Mutating a minibinder against FMN-dependent NADH-azoreductase 2

The target was FMN-dependent NADH-azoreductase 2, a flavoenzyme from the Bacillus cereus group.

Target sequence: MGLFSSLFGKKEENTKVEGNKKMSKVLFVKANDRPAEQAVSSKMYETFVSTYKEANPNTEITELDLFALDLPYYGNIAISGGYKRSQGMELTAEEEKAVATVDQYLNQFLEADKVVFAFPLWNFTVPAPLITYISYLSHTYLKLEKRLNIQLMAQKV

Starting binder, 65 residues: MKAFKFKSKNGIYLLYINLERIFIIAVGDKESAEKFLDNLKKNSKEYDVDEEILEAFEKMFKKLN

Computed backbone of the complex, before any changes:
């Protein structure tokens, strides 16, 4: 598989110290739709996050609830906008907005020192919002795009 | 890649997977968990254990079982 391995590859870890000591940044990416009372994956996430926060009170933590977000699909407008920007071309207002949304999540991902994905994995299926989120990370001209595409093809069940 | 697979008393499988700075914490049926893990192993490098994340996972696992 490699849905996540291509995101990891030799992707740099250069959020390293640049002068003063800097607190770690951890991004939790939750893709659980049901409340903890109804789903083990949701209970697992809540328990994990509370345990981590308790043990690491000085860590900067950001939580993304992918089912609570309105994540537009990574479609033609975002793809065209990314291409135009890479070529120094002018973007439409719709392309600017689409690219800005993708950039927001990609930069948040890249700025984190650690990223924890938490999700249910039943019947060979990962949650759809997770796939959308991953697609934002692969839109760049980095190695991640090529490897993620291959991995998504391998994960079709 | 550093990965641990845990079977809970209810027959549910929990995965902890470490891909350098990316961590996956998932829960599912046996076949789904094993296939996902096998696929990741084929495409992954070996990485050192991250003690912060692993400790939190182990404590979470104990609380859920």
């Amino acid at each position: 598989m490699g849905l996540f391995s291509s995101l990891f590859g030799k992707k740099e870890e250069n959020t390293k110290v640049e002068g003063n000591k800097k607190m770690s940044k951890v991004l939790f990416v939750k893709a659980n739709d049901r409340p903890a009372e109804q789903a083990v994956s949701s209970k697992m996430y809540e328990t994990f996050v509370s345990t981590y926060k308790e043990a690491n009170p000085n860590t900067e933590i950001t939580e993304l609830d992918l089912f609570a977000l309105d994540l537009p699909y990574y479609g033609n407008i975002a793809i065209s906008g990314g291409y135009k920007r890479s070529q120094g071309m002018e973007l439409t207002a719709e392309e600017e907005k689409a690219v800005a949304t993708v950039d927001q999540y990609l930069n948040q991902f890249l700025e984190a020192d650690k990223v924890v994905f938490a999700f249910p994995l039943w019947n060979f299926t990962v949650p759809a919002p997770l796939i959308t989120y991953i697609s934002y990370l692969s839109h760049t001209y980095l190695k991640l795009e090529k490897r993620l595409n291959i991995q998504l093809m391998a994960q079709k069940v | 890649m550093k990965a641990f697979k845990f079977k809970s008393k209810n027959g549910i499988y929990l995965l902890y997977i470490n891909l350098e700075r990316i961590f996956i914490i998932a829960v599912g049926d046996k076949e789904s968990a094993e296939k996902f893990l096998d696929n990741l192993k084929k495409n992954s490098k070996e990485y050192d254990v991250d003690e912060e994340i692993l400790e939190a996972f182990e404590k979470m696992f104990k609380k859920l079982n």

The site centred on the target's strand Lys114–Pro120, which paired with the binder's third strand, flanked by the target's Val40–Tyr52 helical stretch and Leu121–Phe124 loop. All structures and effects were computed, not measured experimentally. Each candidate was built on and compared with the current lead, initially the starting binder. Mutated residues are the binder's, and their contact partners are the target's.

The first candidate combined Ile25→Met and Lys59→Trp. Ile25, in the pairing strand, had packed against Met44, Phe48 and Val116, and Lys59, in the second helix, against Thr51. Binding was predicted to be far weaker, with no reliable placement of the binder. Flexible methionine may have filled that hydrophobic patch less well, though the bulky tryptophan could equally have been responsible.

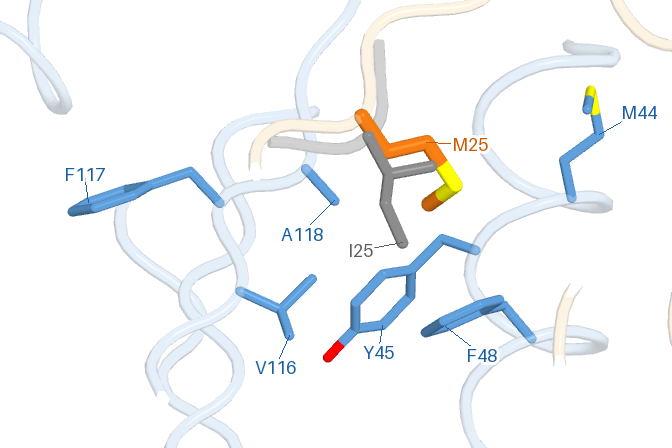
Ile25→Met near target Met44, Phe48 and Val116, with the old side chain gray, the new one orange and target residues blue. Dashes in these pictures mark polar contacts in a single prediction; only those that persist from model to model count as bonds in the text.

Next came Leu14→Met, Ile53→Thr and Lys63→Thr. Leu14 had grazed Met44; in the second helix, Ile53 had touched Phe48, Tyr52 and Lys114, and Lys63 had contacted Thr47 and Thr51. The candidate was predicted to bind more weakly. Met14 rested on Met44, but neither threonine held a contact, probably being too short.

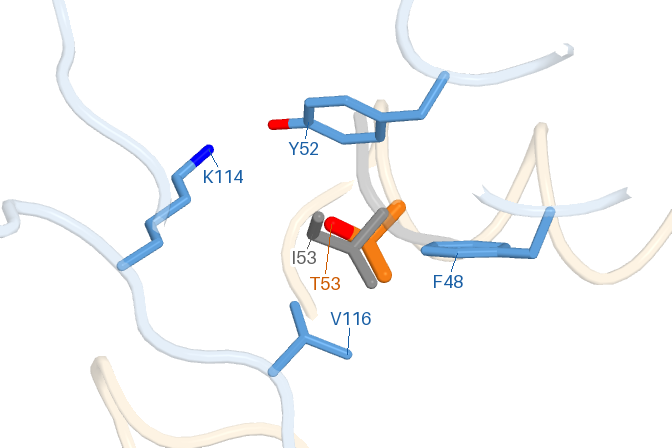
Ile53→Thr near target Phe48, Tyr52 and Lys114.

Phe36→Pro and Leu40→Lys altered the first helix, where Phe36 had covered Phe119 and Leu121 and Leu40 had no regular partner. Predicted binding was much weaker, and no credible complex emerged. Proline plausibly disrupted the helix while removing an aromatic contact.

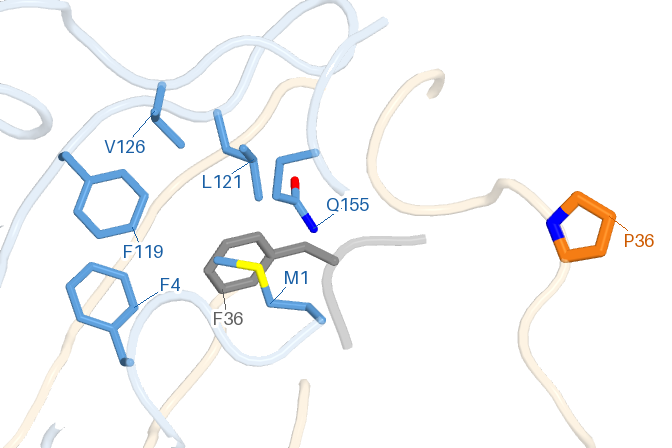
Phe36→Pro, superposed on the earlier pose, near target Phe119 and Leu121.

Arg21→Asn was paired with Phe23→Pro. Arg21, in the loop before the pairing strand, had hydrogen-bonded to the backbone of Phe109, Ala112 and Val115. Phe23 had lain against Lys114 and Val116, pairing its backbone with Val115 and Phe117. This candidate was predicted to bind far more weakly and could not be placed reliably. Proline lacks the amide hydrogen used in strand pairing, and asparagine lacks arginine's reach.

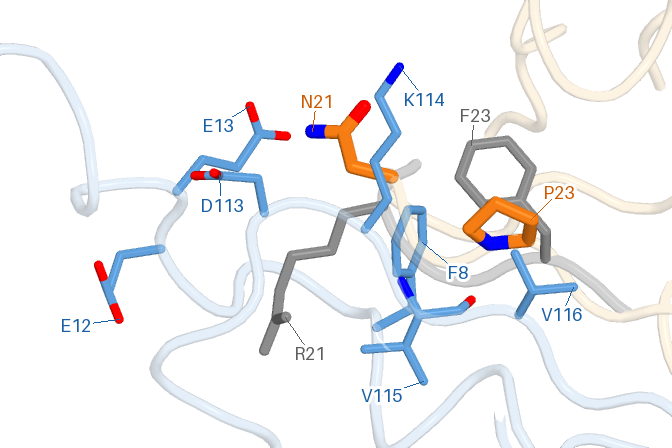
Arg21→Asn and Phe23→Pro, superposed on the earlier pose, near target Asp113–Val116.

Phe23→Trp came with Asp29→Met and Ser32→Trp. Loop residue Asp29 had touched Trp122 and bonded to Asn123's backbone, while Ser32, in the first helix, had touched Leu121 and bonded to the backbone of Asn123 and Phe124. The prediction was weaker binding. Trp23 preserved the strand pairing and Trp32 lay against the target loop, but the hydrogen bonds from positions 29 and 32 vanished, a likely cost.

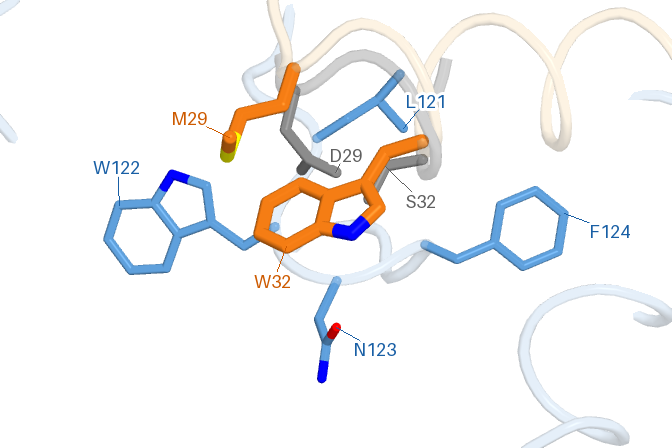
Ser32→Trp and Asp29→Met beside target Leu121–Phe124.

Arg21→Asn returned with Phe23→Gln, again replacing the residues that met the target around Val115. Much weaker binding was predicted, without a dependable pose. Glutamine can pair in a strand, so suspicion fell on losing arginine, although neither mutation was isolated.

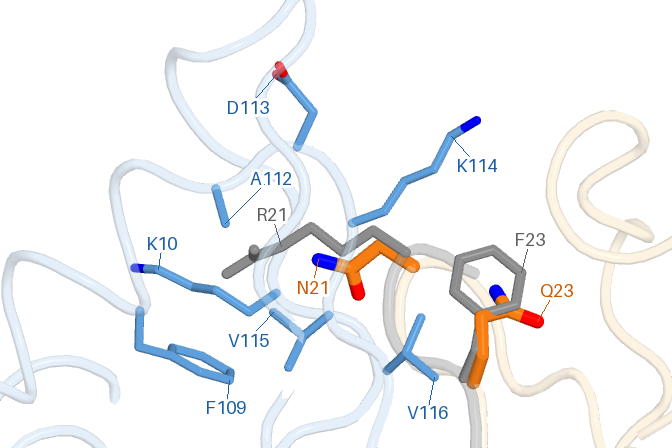
Arg21→Asn and Phe23→Gln near target Phe109 and Ala112–Val116.

Ser32→His replaced the loop-binding serine, and Ser44→Gln a loop residue without steady contacts. The pair was predicted to bind more weakly. His32 still bonded to Phe124 but not Asn123, and binder Ile12 and Asp29 lost Trp122, suggesting crowding. Gln44 found no partner.

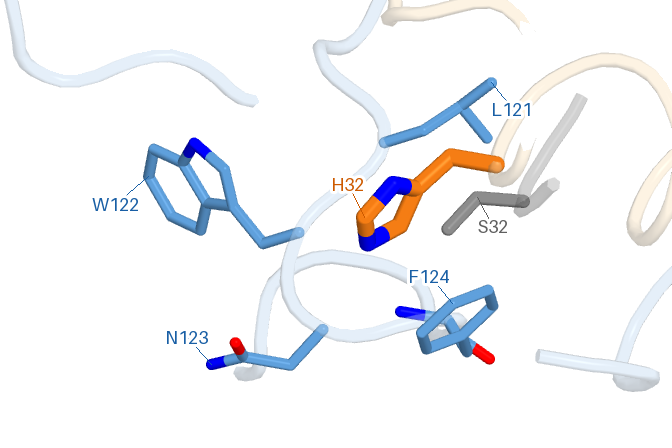
Ser32→His beside target Leu121–Phe124.

Leu19→Phe and Gly28→Ala changed the second and third strands. Leu19 had made no lasting contact, and Gly28 had brushed Leu121 and Trp122. This candidate was predicted to bind more tightly and became the current lead. Phe19 only grazed Phe8 and Gln151, whereas Ala28 packed against Leu121 and binder Val27 gained Pro120 and Trp122. The added methyl may have filled a small gap.

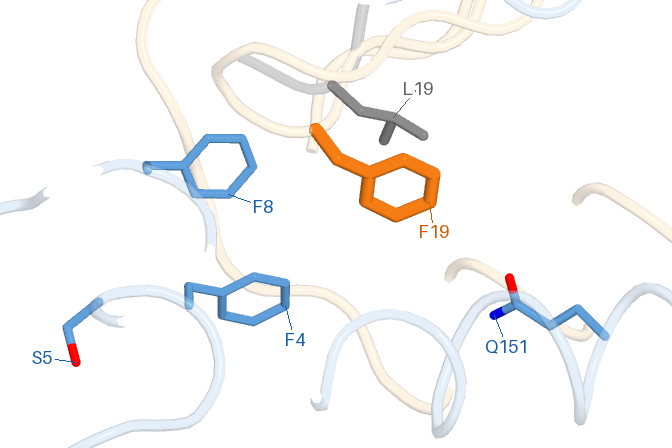
Leu19→Phe near target Phe8 and Gln151.

Met1→Ala, Ile12→His and Lys30→Leu followed. Only Ile12, in the second strand, had steady partners, Val40 and Trp122. Predicted binding weakened, and the binder shifted. Leu30 reached Met44, but binder Ile25 lost it, and His12 kept only Trp122. A polar ring perhaps suited this hydrophobic spot poorly.

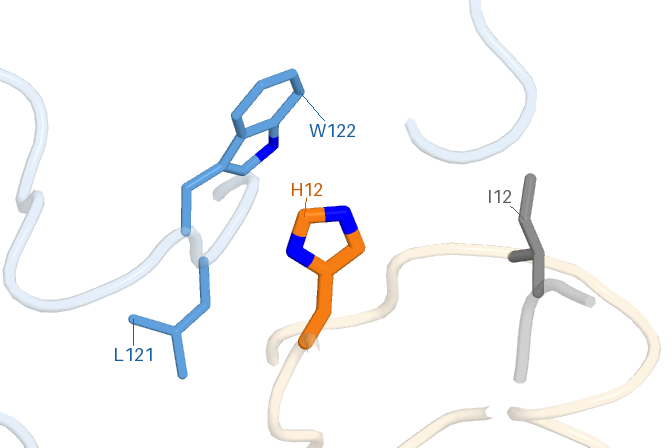
Ile12→His near target Leu121 and Trp122, with the old binder superposed on the new pose.

Arg21→Ile was combined with Leu40→Thr. Arg21 still bonded to the target backbone, and Leu40 now touched Gln151. The candidate was predicted to bind far more weakly, with no trustworthy pose. Isoleucine offers no side-chain hydrogen bonds, again implicating arginine, though threonine may also have unsettled the helix.

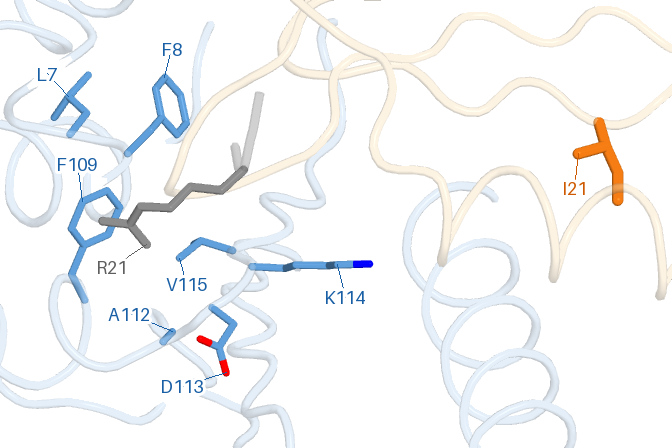
Arg21→Ile, superposed on the earlier pose, near target Phe109, Ala112 and Asp113.

Ser32→Gln, Asn39→Gly and Leu40→His all fell in the first helix, where Ser32 had held the target loop, Asn39 had grazed Gln151 and Leu40 had leaned on it. Weaker binding was predicted. Gln32 bonded to the loop's backbone, yet Ile12 and Asp29 of the binder again lost Trp122, and neither Gly39 nor His40 held a contact. Hydrogen bonding apparently could not offset lost packing.

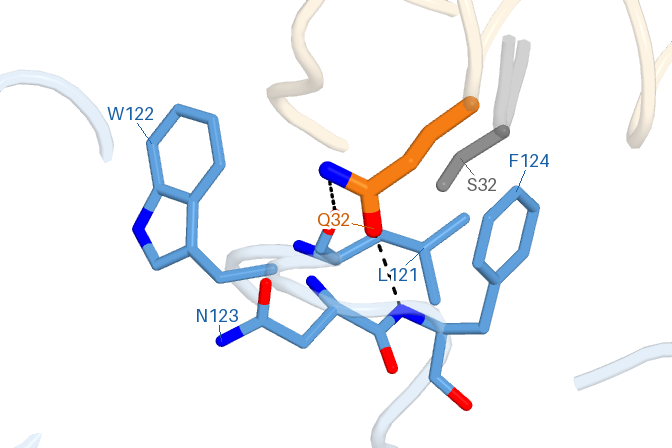
Ser32→Gln beside target Leu121–Phe124.

Phe23→His, Ala28→Lys and Lys35→Glu replaced residues that had touched Lys114 and Val116, Leu121, and Phe124, respectively. This combination was predicted to bind much more weakly. His23 kept the strand pairing, but Lys28 and Glu35 held no contacts, and the binder shifted, with its Ile25 leaving Met44 and Val116. Lysine may not have fitted where alanine had.

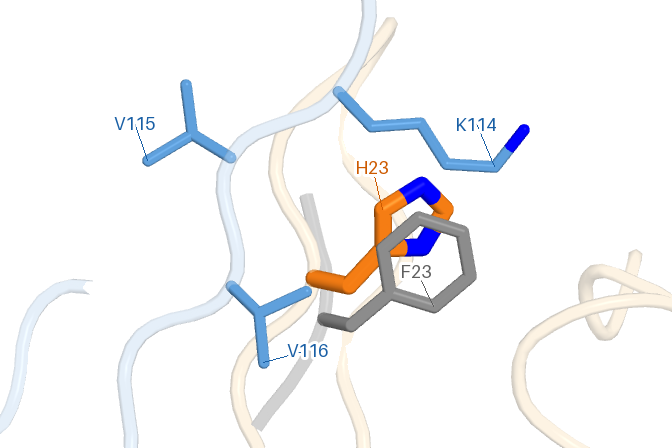
Phe23→His beside target Lys114–Val116.

Glu20→Tyr changed a loop residue without steady contacts, and Lys63→Asn one that had engaged Thr47, Thr51 and, through a salt bridge, Glu54. Predicted binding fell sharply. Tyr20 reached Leu148, but Asn63 retained only the Thr51 hydrogen bond. As with threonine, shortening the lysine may have loosened the second helix's grip.

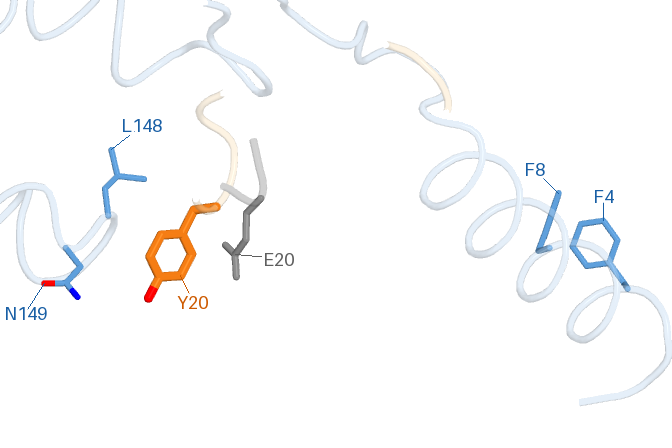
Glu20→Tyr near target Leu148 and Asn149.

Phe19→Leu, a reversion, accompanied Asn43→Phe in the first helix and Tyr47→Ser in a loop. Phe19 had grazed Phe8 and Gln151, Asn43 had brushed Gln151, and Tyr47 had skimmed Arg147. The candidate was predicted to bind more tightly and became the current lead. Leu19 settled against Arg147 and Phe43 against Ile150, while Ser47 had no partner. Firmer nonpolar packing on this target helix plausibly helped.

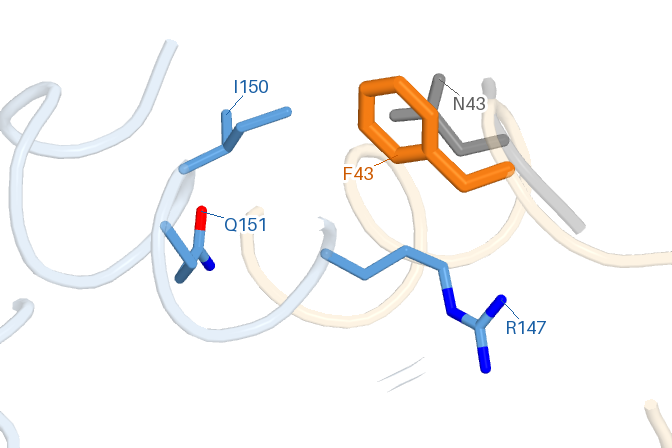
Asn43→Phe near target Arg147, Ile150 and Gln151.

Leu19→Glu, Phe23→Pro and Ser32→Leu replaced the Arg147 contact, a strand-pairing residue and the loop-binding serine. Far weaker binding was predicted, and no convincing pose remained. Proline probably interrupted the pairing, though the other mutations could have contributed.

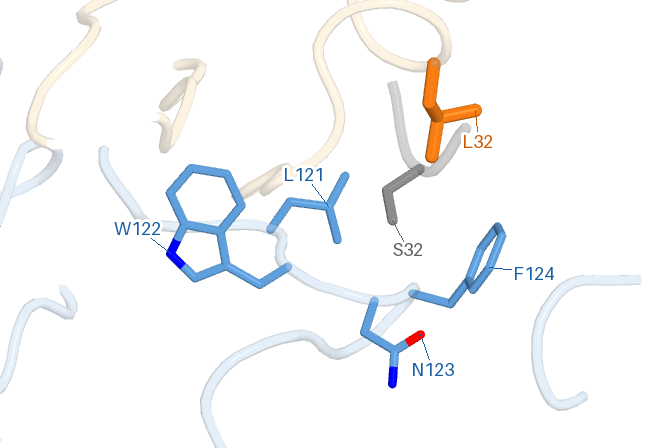
Ser32→Leu, superposed on the earlier pose, beside target Leu121–Phe124.

Phe23→Gln and Lys30→Leu were then tried together. Phe23 still lay against Lys114 and Val116; Lys30, in the first helix, had no steady partner. This pair was predicted to bind more tightly and became the current lead. Gln23 kept the backbone pairing and Val116, binder Arg21 gained a bond to Leu110's backbone, and binder Ile22 reached Glu145. Leu30 held no contact, and the mutated residues' own contacts did not explain the gain. Glutamine's acceptance here further implicated Arg21→Asn in the earlier loss.

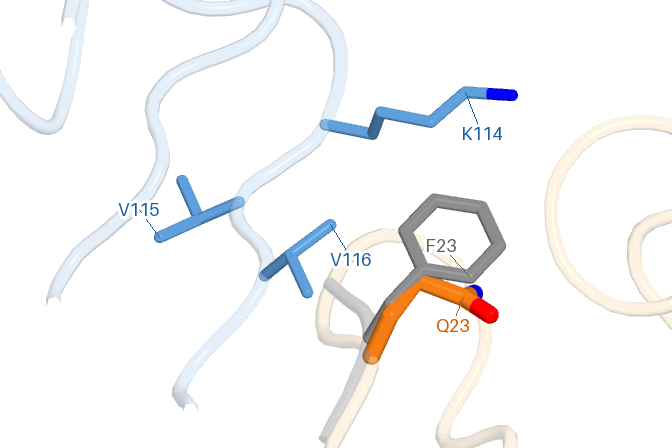
Phe23→Gln beside target Lys114–Val116.

Ile24→Gln and Glu31→Asp replaced a pairing-strand residue resting on Phe119 and a first-helix residue resting on Phe124. The candidate was predicted to bind far more weakly and had no reliable pose. A polar amide likely suited Phe119 poorly, and the shorter aspartate may have missed Phe124.

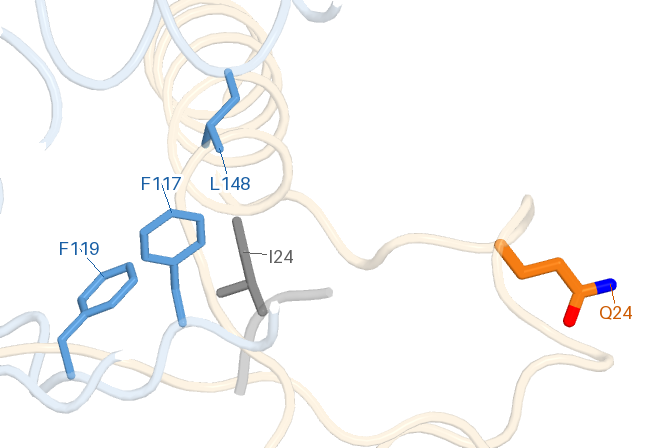
Ile24→Gln, superposed on the earlier pose, near target Phe117, Phe119 and Leu148.

The best design therefore carried Phe23→Gln, Gly28→Ala, Lys30→Leu, Asn43→Phe and Tyr47→Ser. It had a confidently modelled interface and was predicted to bind far more tightly than the starting binder.

Final sequence: MKAFKFKSKNGIYLLYINLERIQIIAVADLESAEKFLDNLKKFSKESDVDEEILEAFEKMFKKLN

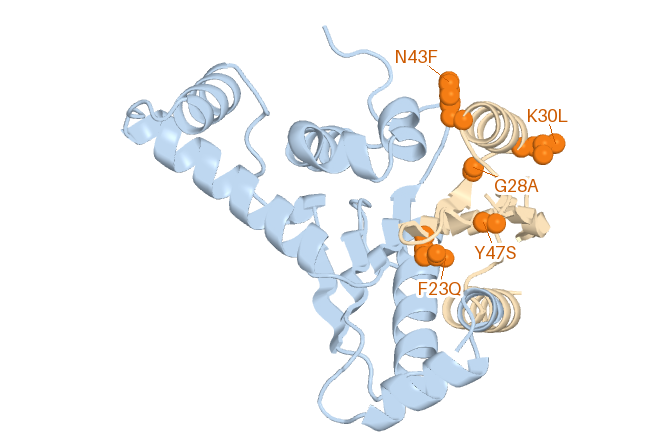
The final complex, with the target pale blue, the binder pale orange and side chains differing from the start as orange spheres.

Although mutations always came in groups, the predictions favored a consistent pattern. The binder's core was an unbroken strand, with Arg21 reaching the target backbone and hydrophobic residues at 22 and 24–27 covering target Met44, Phe48, Phe109, Phe117 and Phe119. Position 23 accepted glutamine, its backbone apparently mattering more than an aromatic ring. The target's Leu121–Phe124 loop suited binder Ile12, a small Ala28, and compact hydrogen-bonding Asp29 and Ser32. Along the target helix, the predictions favored binder Ile53 and a long Lys63, and near target Ile150 and Gln151, nonpolar Leu40 and Phe43. They disfavored candidates that replaced Arg21, enlarged Ser32, shortened Lys63, put proline in the pairing strand or first helix, or made Ile12, Ile24 or Ile53 polar.